# Minibinder changes against Oscillibacter SecB

Target, preprotein translocase subunit SecB: MVNVDLVFQKVPELHIKINFNPNEEKNLEIGVNSPFSINYADDNKHYTAILEQRVVSKDDPEQFSIYLKIEGYFDCDEITNDQMKKEVHVQSYYRLFPYAQSLVAQMCVVAGLPPLMIKPIKMSFEDVVITPK

Starting binder, 82 residues: FFLNGDGGTLIFPLNPPDDPEEYVEQALYDYFEDLDEEPTERQRERLREFMEEIREELEAGRITRLQFFQALILFLIPVVNQ

This is the structural model for those sequences.
């Protein structure tokens, strides 16, 4: 197994929009989209993983939305083949997702709402698409 | 790059549920069911212990029902990620 190490993360973008009356609404039906990508440094021992969370009310996105972008900076064993890239991709996702999960819930709390706990996708090697640089 | 398909759908309750402990216990199982897994005994014990402790705060009037529910979900997050 390829070893990965999350060195640090940062949140370059964080946005929440709330335009509903909680007394008039009981529940929202929420759609979640979670793009995840990795950009390798030239030495194949360092990379940046980017996890986005796009959360919208399905009935009316103007009613409620959250956007979150997390950049994770990782060290890894030298990558020499595509199987190692798939392992890195899956491991990096599961290393970053708990931060995103926590931040989305905390953004709701700050806004005076019950927390929304988003769920991870079940990511497998078959889900990973490798594109040329 | 990983490509997500169509996003998942969630129901987001805008008010604390009538039985927050039952809701959170169900959420623990639902979280792992979506991954074809089950929560461990340790995860169940941690959650139960916390719910009992924070229930005392609610009953003493030191926190509101919203704060109670917020605490439960915020605690559930590290429990599912342990």
């Amino acid at each position: 197994m390829v070893n990965v190490d999350l060195v640090f993360q940062k949140v370059p973008e964080l946005h929440i929009k709330i335009n509903f009356n909680p007394n008039e609404e009981k529940n929202l039906e929420i759609g979640v989209n979670s793009p995840f990508s990795i950009n390798y440094a030239d030495d194949n021992k360092h990379y940046t993983a980017i996890l986005e969370q796009r959360v919208v009310s399905k009935d009316d996105p103007e009613q409620f939305s959250i956007y979150l972008k997390i950049e994770g900076y990782f060290d890894c064993d030298e990558i020499t083949n595509d199987q190692m890239k798939k392992e890195v991709h899956v491991q990096s996702y599961y290393r970053l997702f708990p931060y995103a999960q926590s931040l989305v819930a905390q953004m709701c709390v700050v806004a005076g709402l019950p927390p929304l706990m988003i769920k991870p996708i079940k990511m497998s090697f078959e889900d990973v698409v490798i594109t040329p640089k | 790059f990983f490509l997500n398909g169509d996003g998942g759908t969630l129901i987001f309750p805008l008010n604390p549920p009538d039985d927050p402990e039952e809701y959170v216990e169900q959420a623990l199982y639902d979280y792992f069911e979506d991954l074809d897994e089950e929560p461990t005994e340790r995860q169940r014990e941690r959650l139960r212990e916390f719910m009992e402790e924070i229930r005392e705060e609610l009953e003493a009037g030191r926190i509101t029902r919203l704060q109670f529910f917020q605490a439960l979900i915020l605690f559930l997050i590290p429990v599912v990620n342990q």

The binder's strand pairs with the target strand around L28 and I30, placing binder F12 among target I30, F64, C108, L113, P114 and L116. Binder helices 1 and 3 cover the target loop from P114 to K122, and helix 3 also reaches target P98 and Q101.

All structures and all gains, losses and ties here are computed, not measured. Each trial modifies the baseline, the best design so far. Changed residues belong to the binder, and their contact partners to the target.

## Trial 1: L3A+G5N+Q70R

Loop residues L3 and G5 graze target D127 and N33. Q70, in helix 3, rests on V109 and P115 and hydrogen-bonds to the L113 backbone. The changes seem to help predicted binding and are kept. R70 retains the packing without that bond, and binder L74 now meets target P115. The contacts do not single out a cause.

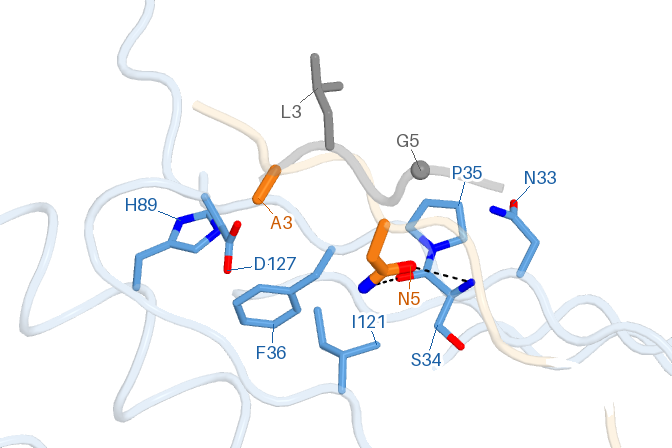
L3A and G5N near target N33, F36 and D127, with old side chains gray, new ones orange and target residues blue. These views use one predicted model apiece and draw its polar contacts as dashes; some don't hold up in repeat predictions, and the text doesn't count them.

## Trial 2: L10K+P13E+D34T

On the strand, L10 lies against target I30 and V32, and P13 brushes K26, N27 and P114. D34, in helix 1, forms a salt bridge with K119. This variant is predicted to bind less strongly than the baseline. The pose shifts and T34 loses the bridge, while K10 puts a charge beside hydrophobic residues. Either could be costly.

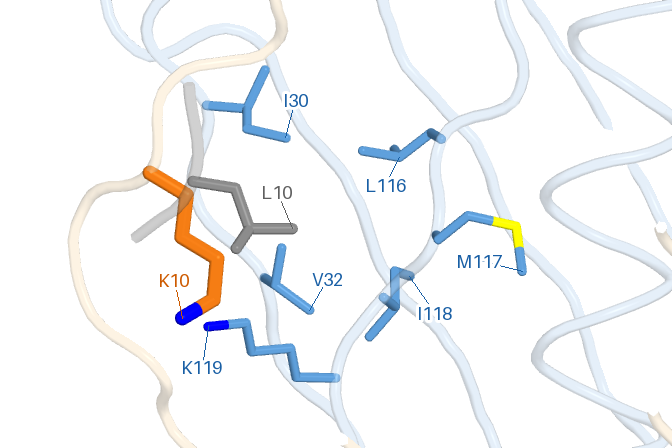
L10K beside target I30, V32 and I118.

## Trial 3: F2Q+L10I+L14W+I77N

F2 has no stable partner and L10 touches target I30 and V32. Loop residue L14 nestles against F20 and E25 through L28, and helix 3's I77 against Q101, S102 and M117. The variant is a far worse predicted binder. The strand slips: I10 pairs with L28 instead of I30, and W14 moves to L113, P114 and P115. Losing the register probably matters.

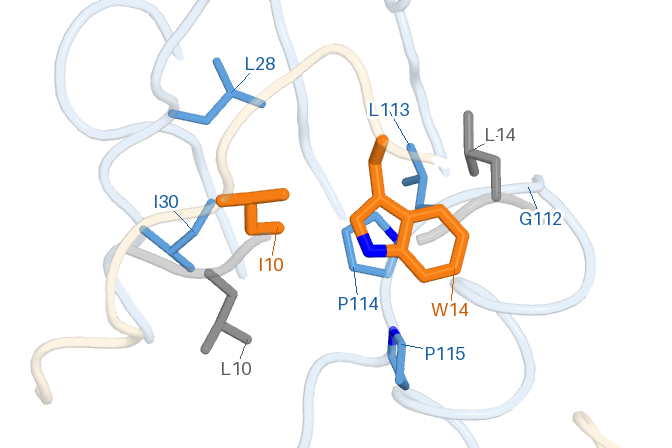
L14W and L10I near target L28, I30 and P114, with the old binder laid onto the new pose.

## Trial 4: N15Q+P78E

Loop residue N15 hydrogen-bonds to the target E25 backbone, while P78 makes no lasting contact. In the model, the pair is likely an improvement, and it carries forward. Q15 only skims its neighbours and E78 has no partner, so contacts do not explain the gain. Removing proline may stabilize helix 3.

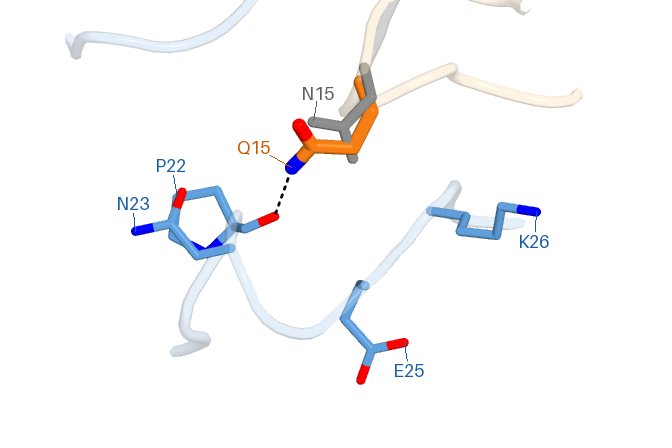
N15Q beside target P22, N23, E25 and K26.

## Trial 5: G7S+L10I+Q15E+L76R

G7 and L10 make backbone bonds with target V32 and I30, and L10 also contacts I30, I118 and K119. Q15 lies near K26, and helix 3's L76 on M117. This looks like a much worse binder in the prediction. I10 keeps only I118 as a packing partner, and binder G8 loses its bond to V32. R76 also brings a charge against hydrophobic M117, another possible cost.

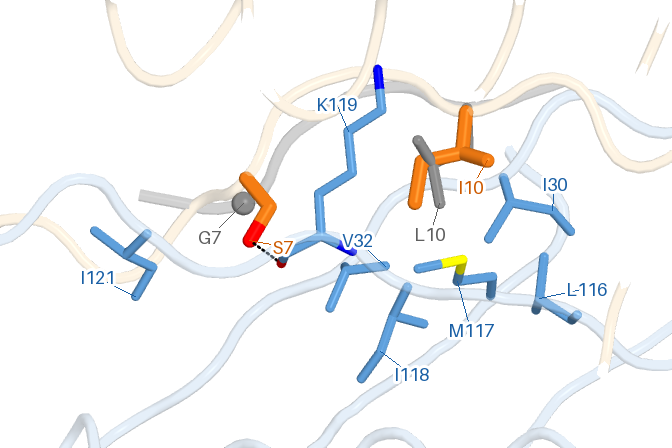
L10I and G7S near target I30, V32, I118 and K119.

## Trial 6: F1I+R70M+N81I

F1 touches target Y40, and R70 touches V109 and P115. N81, in helix 3, sits on P98 and hydrogen-bonds to Q101. The changes seem to hurt predicted binding. All keep their packing, and I1 adds a backbone bond to I38, but I81 cannot bond to Q101. That loss, or losing arginine's charge, may be responsible.

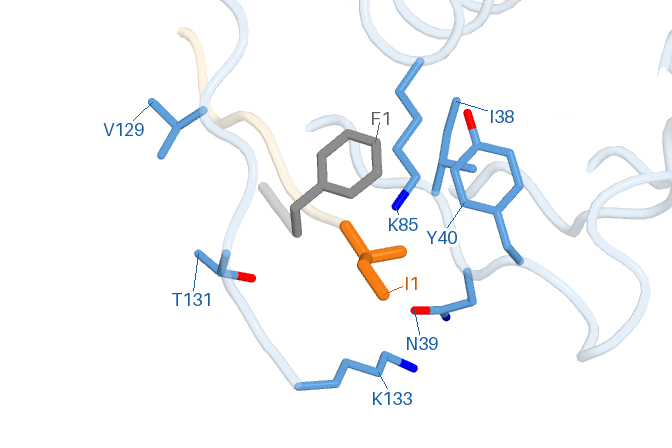
F1I beside target I38 and Y40.

## Trial 7: Y31F+L76Y

Helix 1's Y31 covers target M117 and P120, and L76 also touches M117. The variant is expected to bind far less strongly. F31 moves to Y94, F97 and P98, and binder D34 loses its bridge to K119. Y76 gains a bond to Q101, which apparently cannot offset helix 1's loosened grip on the loop.

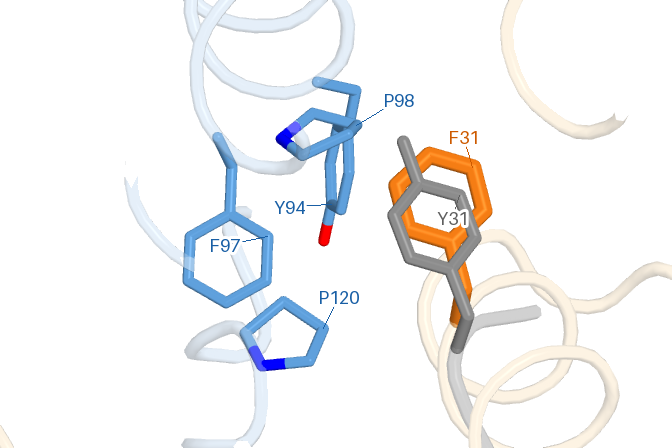
Y31F with target Y94, F97, P98 and P120, the old binder laid onto the new pose.

## Trial 8: A3L+N5G+F12L+Q15N

In the current baseline, A3 pairs with target F36 and touches H89, while N5 bonds to N33 and S34. F12 fills the hydrophobic pocket and Q15 grazes E25. The result is a far worse predicted binder. L12 no longer reaches C108, L113 or P114, and binder L14 loses its bond to K26. An underfilled pocket is plausible, though L3 and G5 shed contacts too.

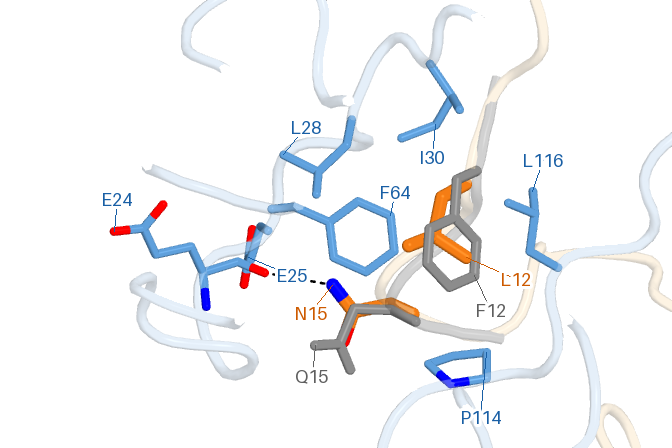
F12L and Q15N near target E25, L28, I30 and F64.

## Trial 9: F12W+E53R

F12 occupies the pocket, and E53, in helix 2, has no regular target contact. The pair is likely a wash for predicted binding and is not kept. W12 preserves the pocket contacts and adds hydrogen bonds to the P114 and P115 backbone. The pocket evidently accommodates the larger ring.

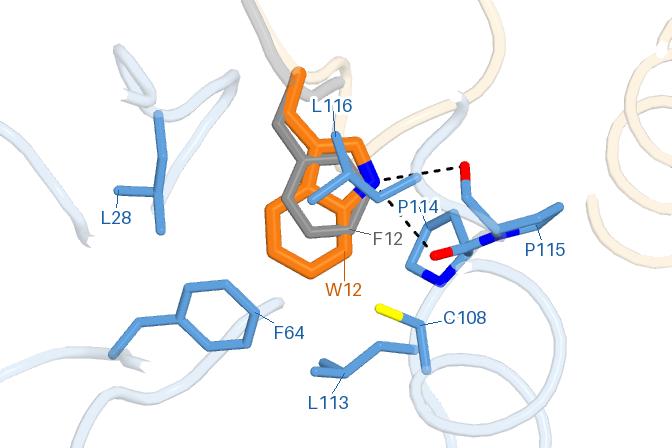
F12W among target F64, C108, P114 and P115.

## Trial 10: N5G+F12W

N5 bonds to target N33 and S34 and touches I121, with F12 in the pocket. In the model this looks neither better nor worse, so the baseline stays. W12 makes the same extra bonds while G5 gives up its own. Given trial 9, N5 appears dispensable, at least alongside tryptophan.

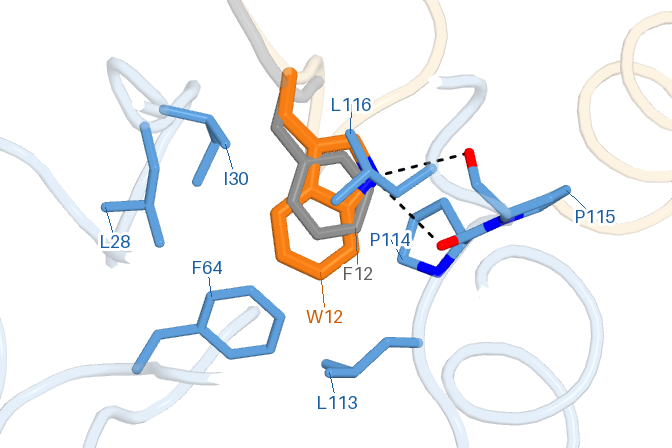
F12W beside target L28, I30, P114 and P115.

## Trial 11: N5Y+Y31W+D34E

N5 holds target N33 and S34, Y31 lies on M117 and P120, and D34 bridges to K119. The changes seem to hurt predicted binding badly. Y5 gains a bond to H89 and W31 stays on the loop, but E34 touches K119 without a salt bridge. Keeping the charge may be insufficient when the geometry changes.

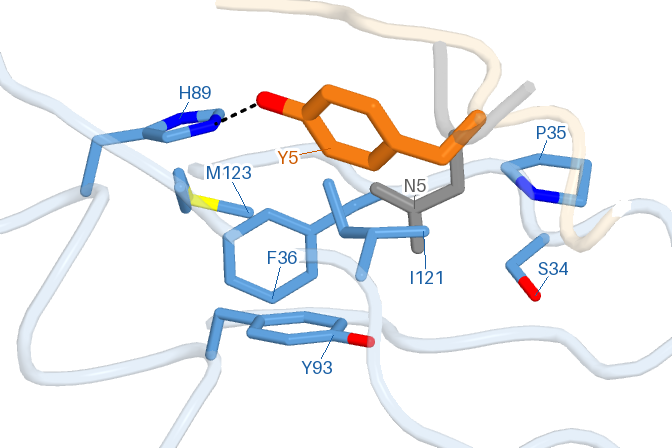
N5Y near target S34, F36, H89 and I121.

## Trial 12: I11T+F12L+P13N+Q15F

I11 lies across target N27 and E29, F12 fills the pocket, and P13 and Q15 lightly touch the K26 region. This variant is predicted to bind much less strongly. T11 loses E29, L12 packs only against L28, I30 and F64, and binder L14 again releases K26. Leucine's shorter reach is again a suspect.

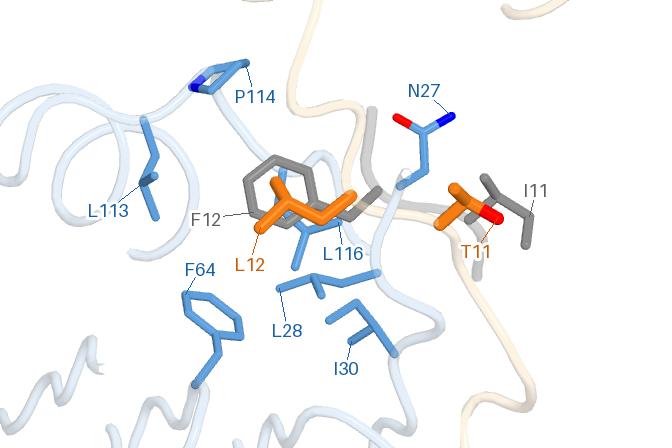
F12L and I11T near target N27, L28, I30 and F64.

## Trial 13: A3E+F12Q+Q15L+D34A

A3 pairs with target F36, F12 sits in the pocket, Q15 skims E25, and D34 bridges to K119. The model rates this a far worse binder. The pose shifts and the bridge disappears. Q12 bonds to the P114 backbone but packs only on I30, suggesting that a polar bond cannot replace buried aromatic surface.

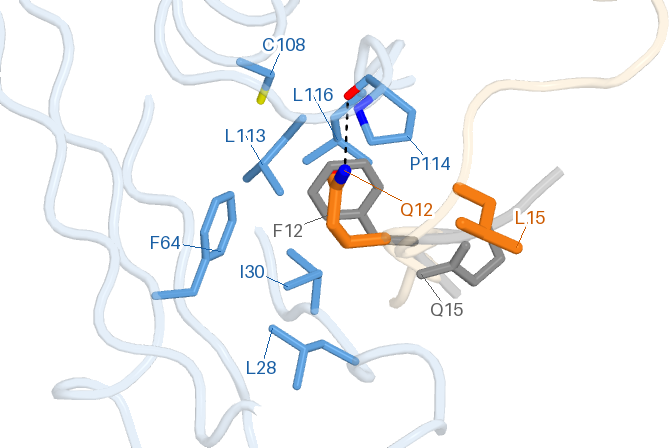
F12Q and Q15L near target I30, F64 and P114.

## Trial 14: A3Y+G8T

Loop residues A3 and G8 make backbone bonds with target F36 and V32. The pair is likely a wash in the prediction and is set aside. T8 keeps its bond while Y3 loses steady contact, so A3's contacts seem to contribute little.

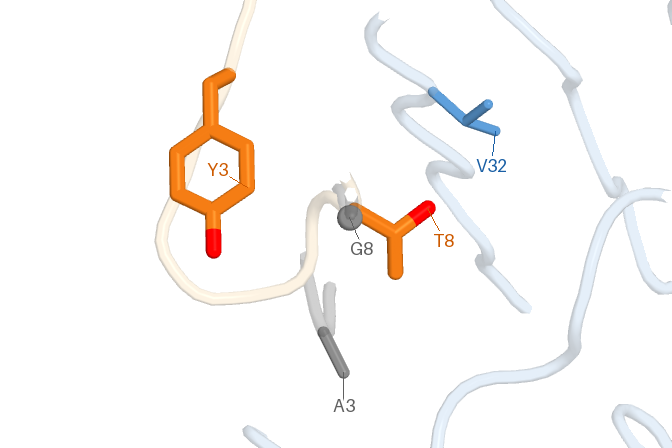
A3Y and G8T with target V32, the old binder laid onto the new pose.

## Trial 15: A3L+N5G+Q15N+R70Q

A3 and N5 contact target F36 and S34, Q15 grazes E25, and R70 rests on V109 and P115. This looks like a worse predicted binder. L3 and G5 largely let go, while Q70 regains its L113 bond. Only E78 now differs from the start, so it apparently cannot sustain the earlier gains alone.

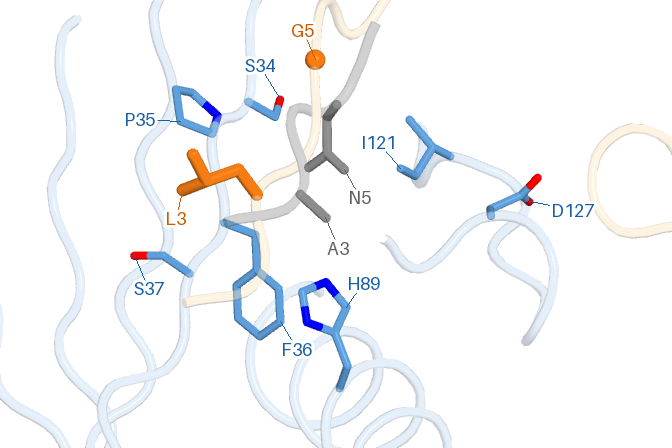
A3L and N5G near target S34, F36 and H89.

## Trial 16: N5G+R70Q+I77M

N5 bonds to target N33 and S34, R70 contacts V109 and P115, and I77 contacts Q101 and M117. The changes seem to hurt predicted binding. G5 loses its bonds, though M77 adds S102 and A105. Every replacement of R70 accompanies a decline, hinting that arginine helps, although its contacts do not show why.

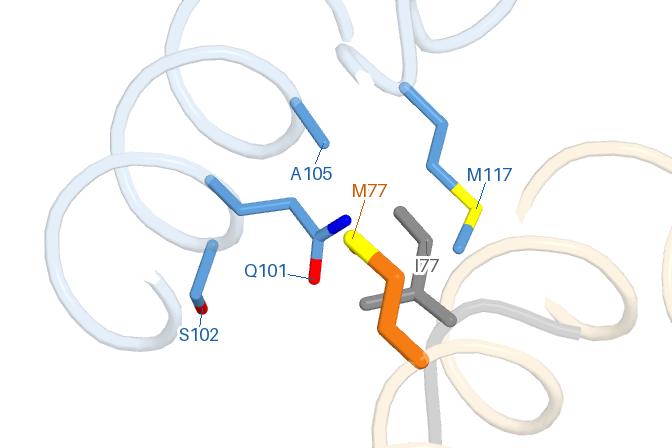
I77M among target Q101, S102, A105 and M117.

## Trial 17: N5G+D6N+F12W+L66R

N5 holds target N33 and S34, D6 brushes V32 and I121, F12 fills the pocket, and helix 3's L66 grazes P114. The variant is predicted to bind more strongly and becomes the baseline. W12 bonds to the P114 and P115 backbone, N6 settles on I121, and R66 hydrogen-bonds to N23. Since N5G+F12W was neutral, the gain probably involves D6N, L66R or both.

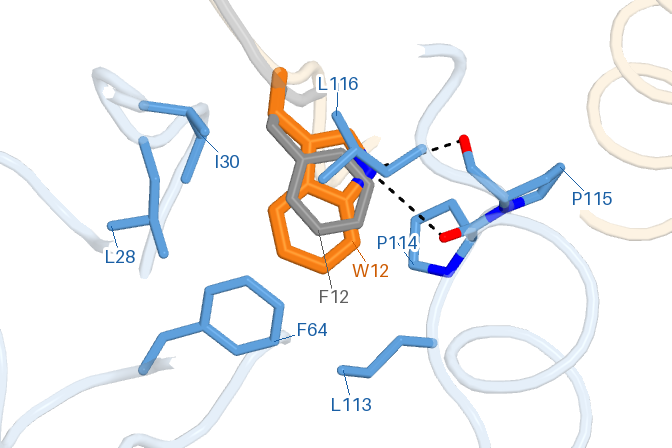
F12W among target I30, F64, P114 and P115.

## Trial 18: F1L+I73Y

F1 loosely touches the target around Y40 and V129, while I73, in helix 3, sits on P115. This is a far worse predicted binder. L1 pairs with I38, Y73 extends to M117, and binder V80 loses M117. The tyrosine may crowd the helix against the loop.

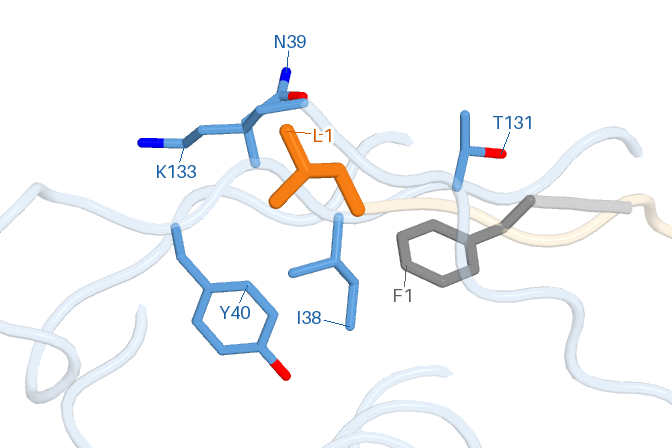
F1L beside target I38 and Y40, with the old binder laid onto the new pose.

## The resulting design

The best design comes from trial 17 and carries L3A+D6N+F12W+N15Q+L66R+Q70R+P78E, with glycine restored at position 5. Its predicted binding is far better than the start's, and its modelled interface is confident.

Final binder: FFANGNGGTLIWPLQPPDDPEEYVEQALYDYFEDLDEEPTERQRERLREFMEEIREELEAGRITRRQFFRALILFLIEVVNQ

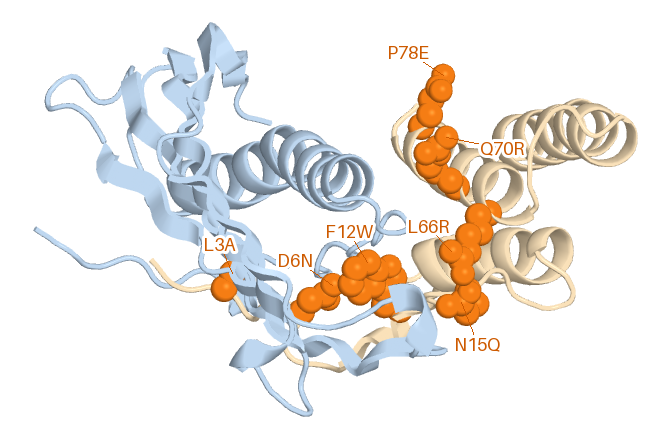
The final complex, with the target pale blue, the binder pale orange and side chains that differ from the start as orange spheres.

## What this target wants

The predictions favor a strand paired with target L28 and I30, with binder L10 and L14 flanking an aromatic residue at position 12. Phenylalanine and tryptophan both suit that pocket; leucine and glutamine appear only in much poorer variants.

Along the target loop, they favor binder Y31 on M117 and P120, D34 and D36 bridging to K119 and K122, and aliphatic I73, L76, I77 and V80 over P115 and M117. At the edges, they favor binder R70, N81 bonding to target Q101, and the N6 and R66 combination. Binder positions 3, 5 and 8 tolerate some variation.

They disfavor shifting the strand register, losing the K119 bridge, and placing bulkier or charged side chains at binder positions 73 and 76. Because every trial combines changes, these single-position preferences remain inferences.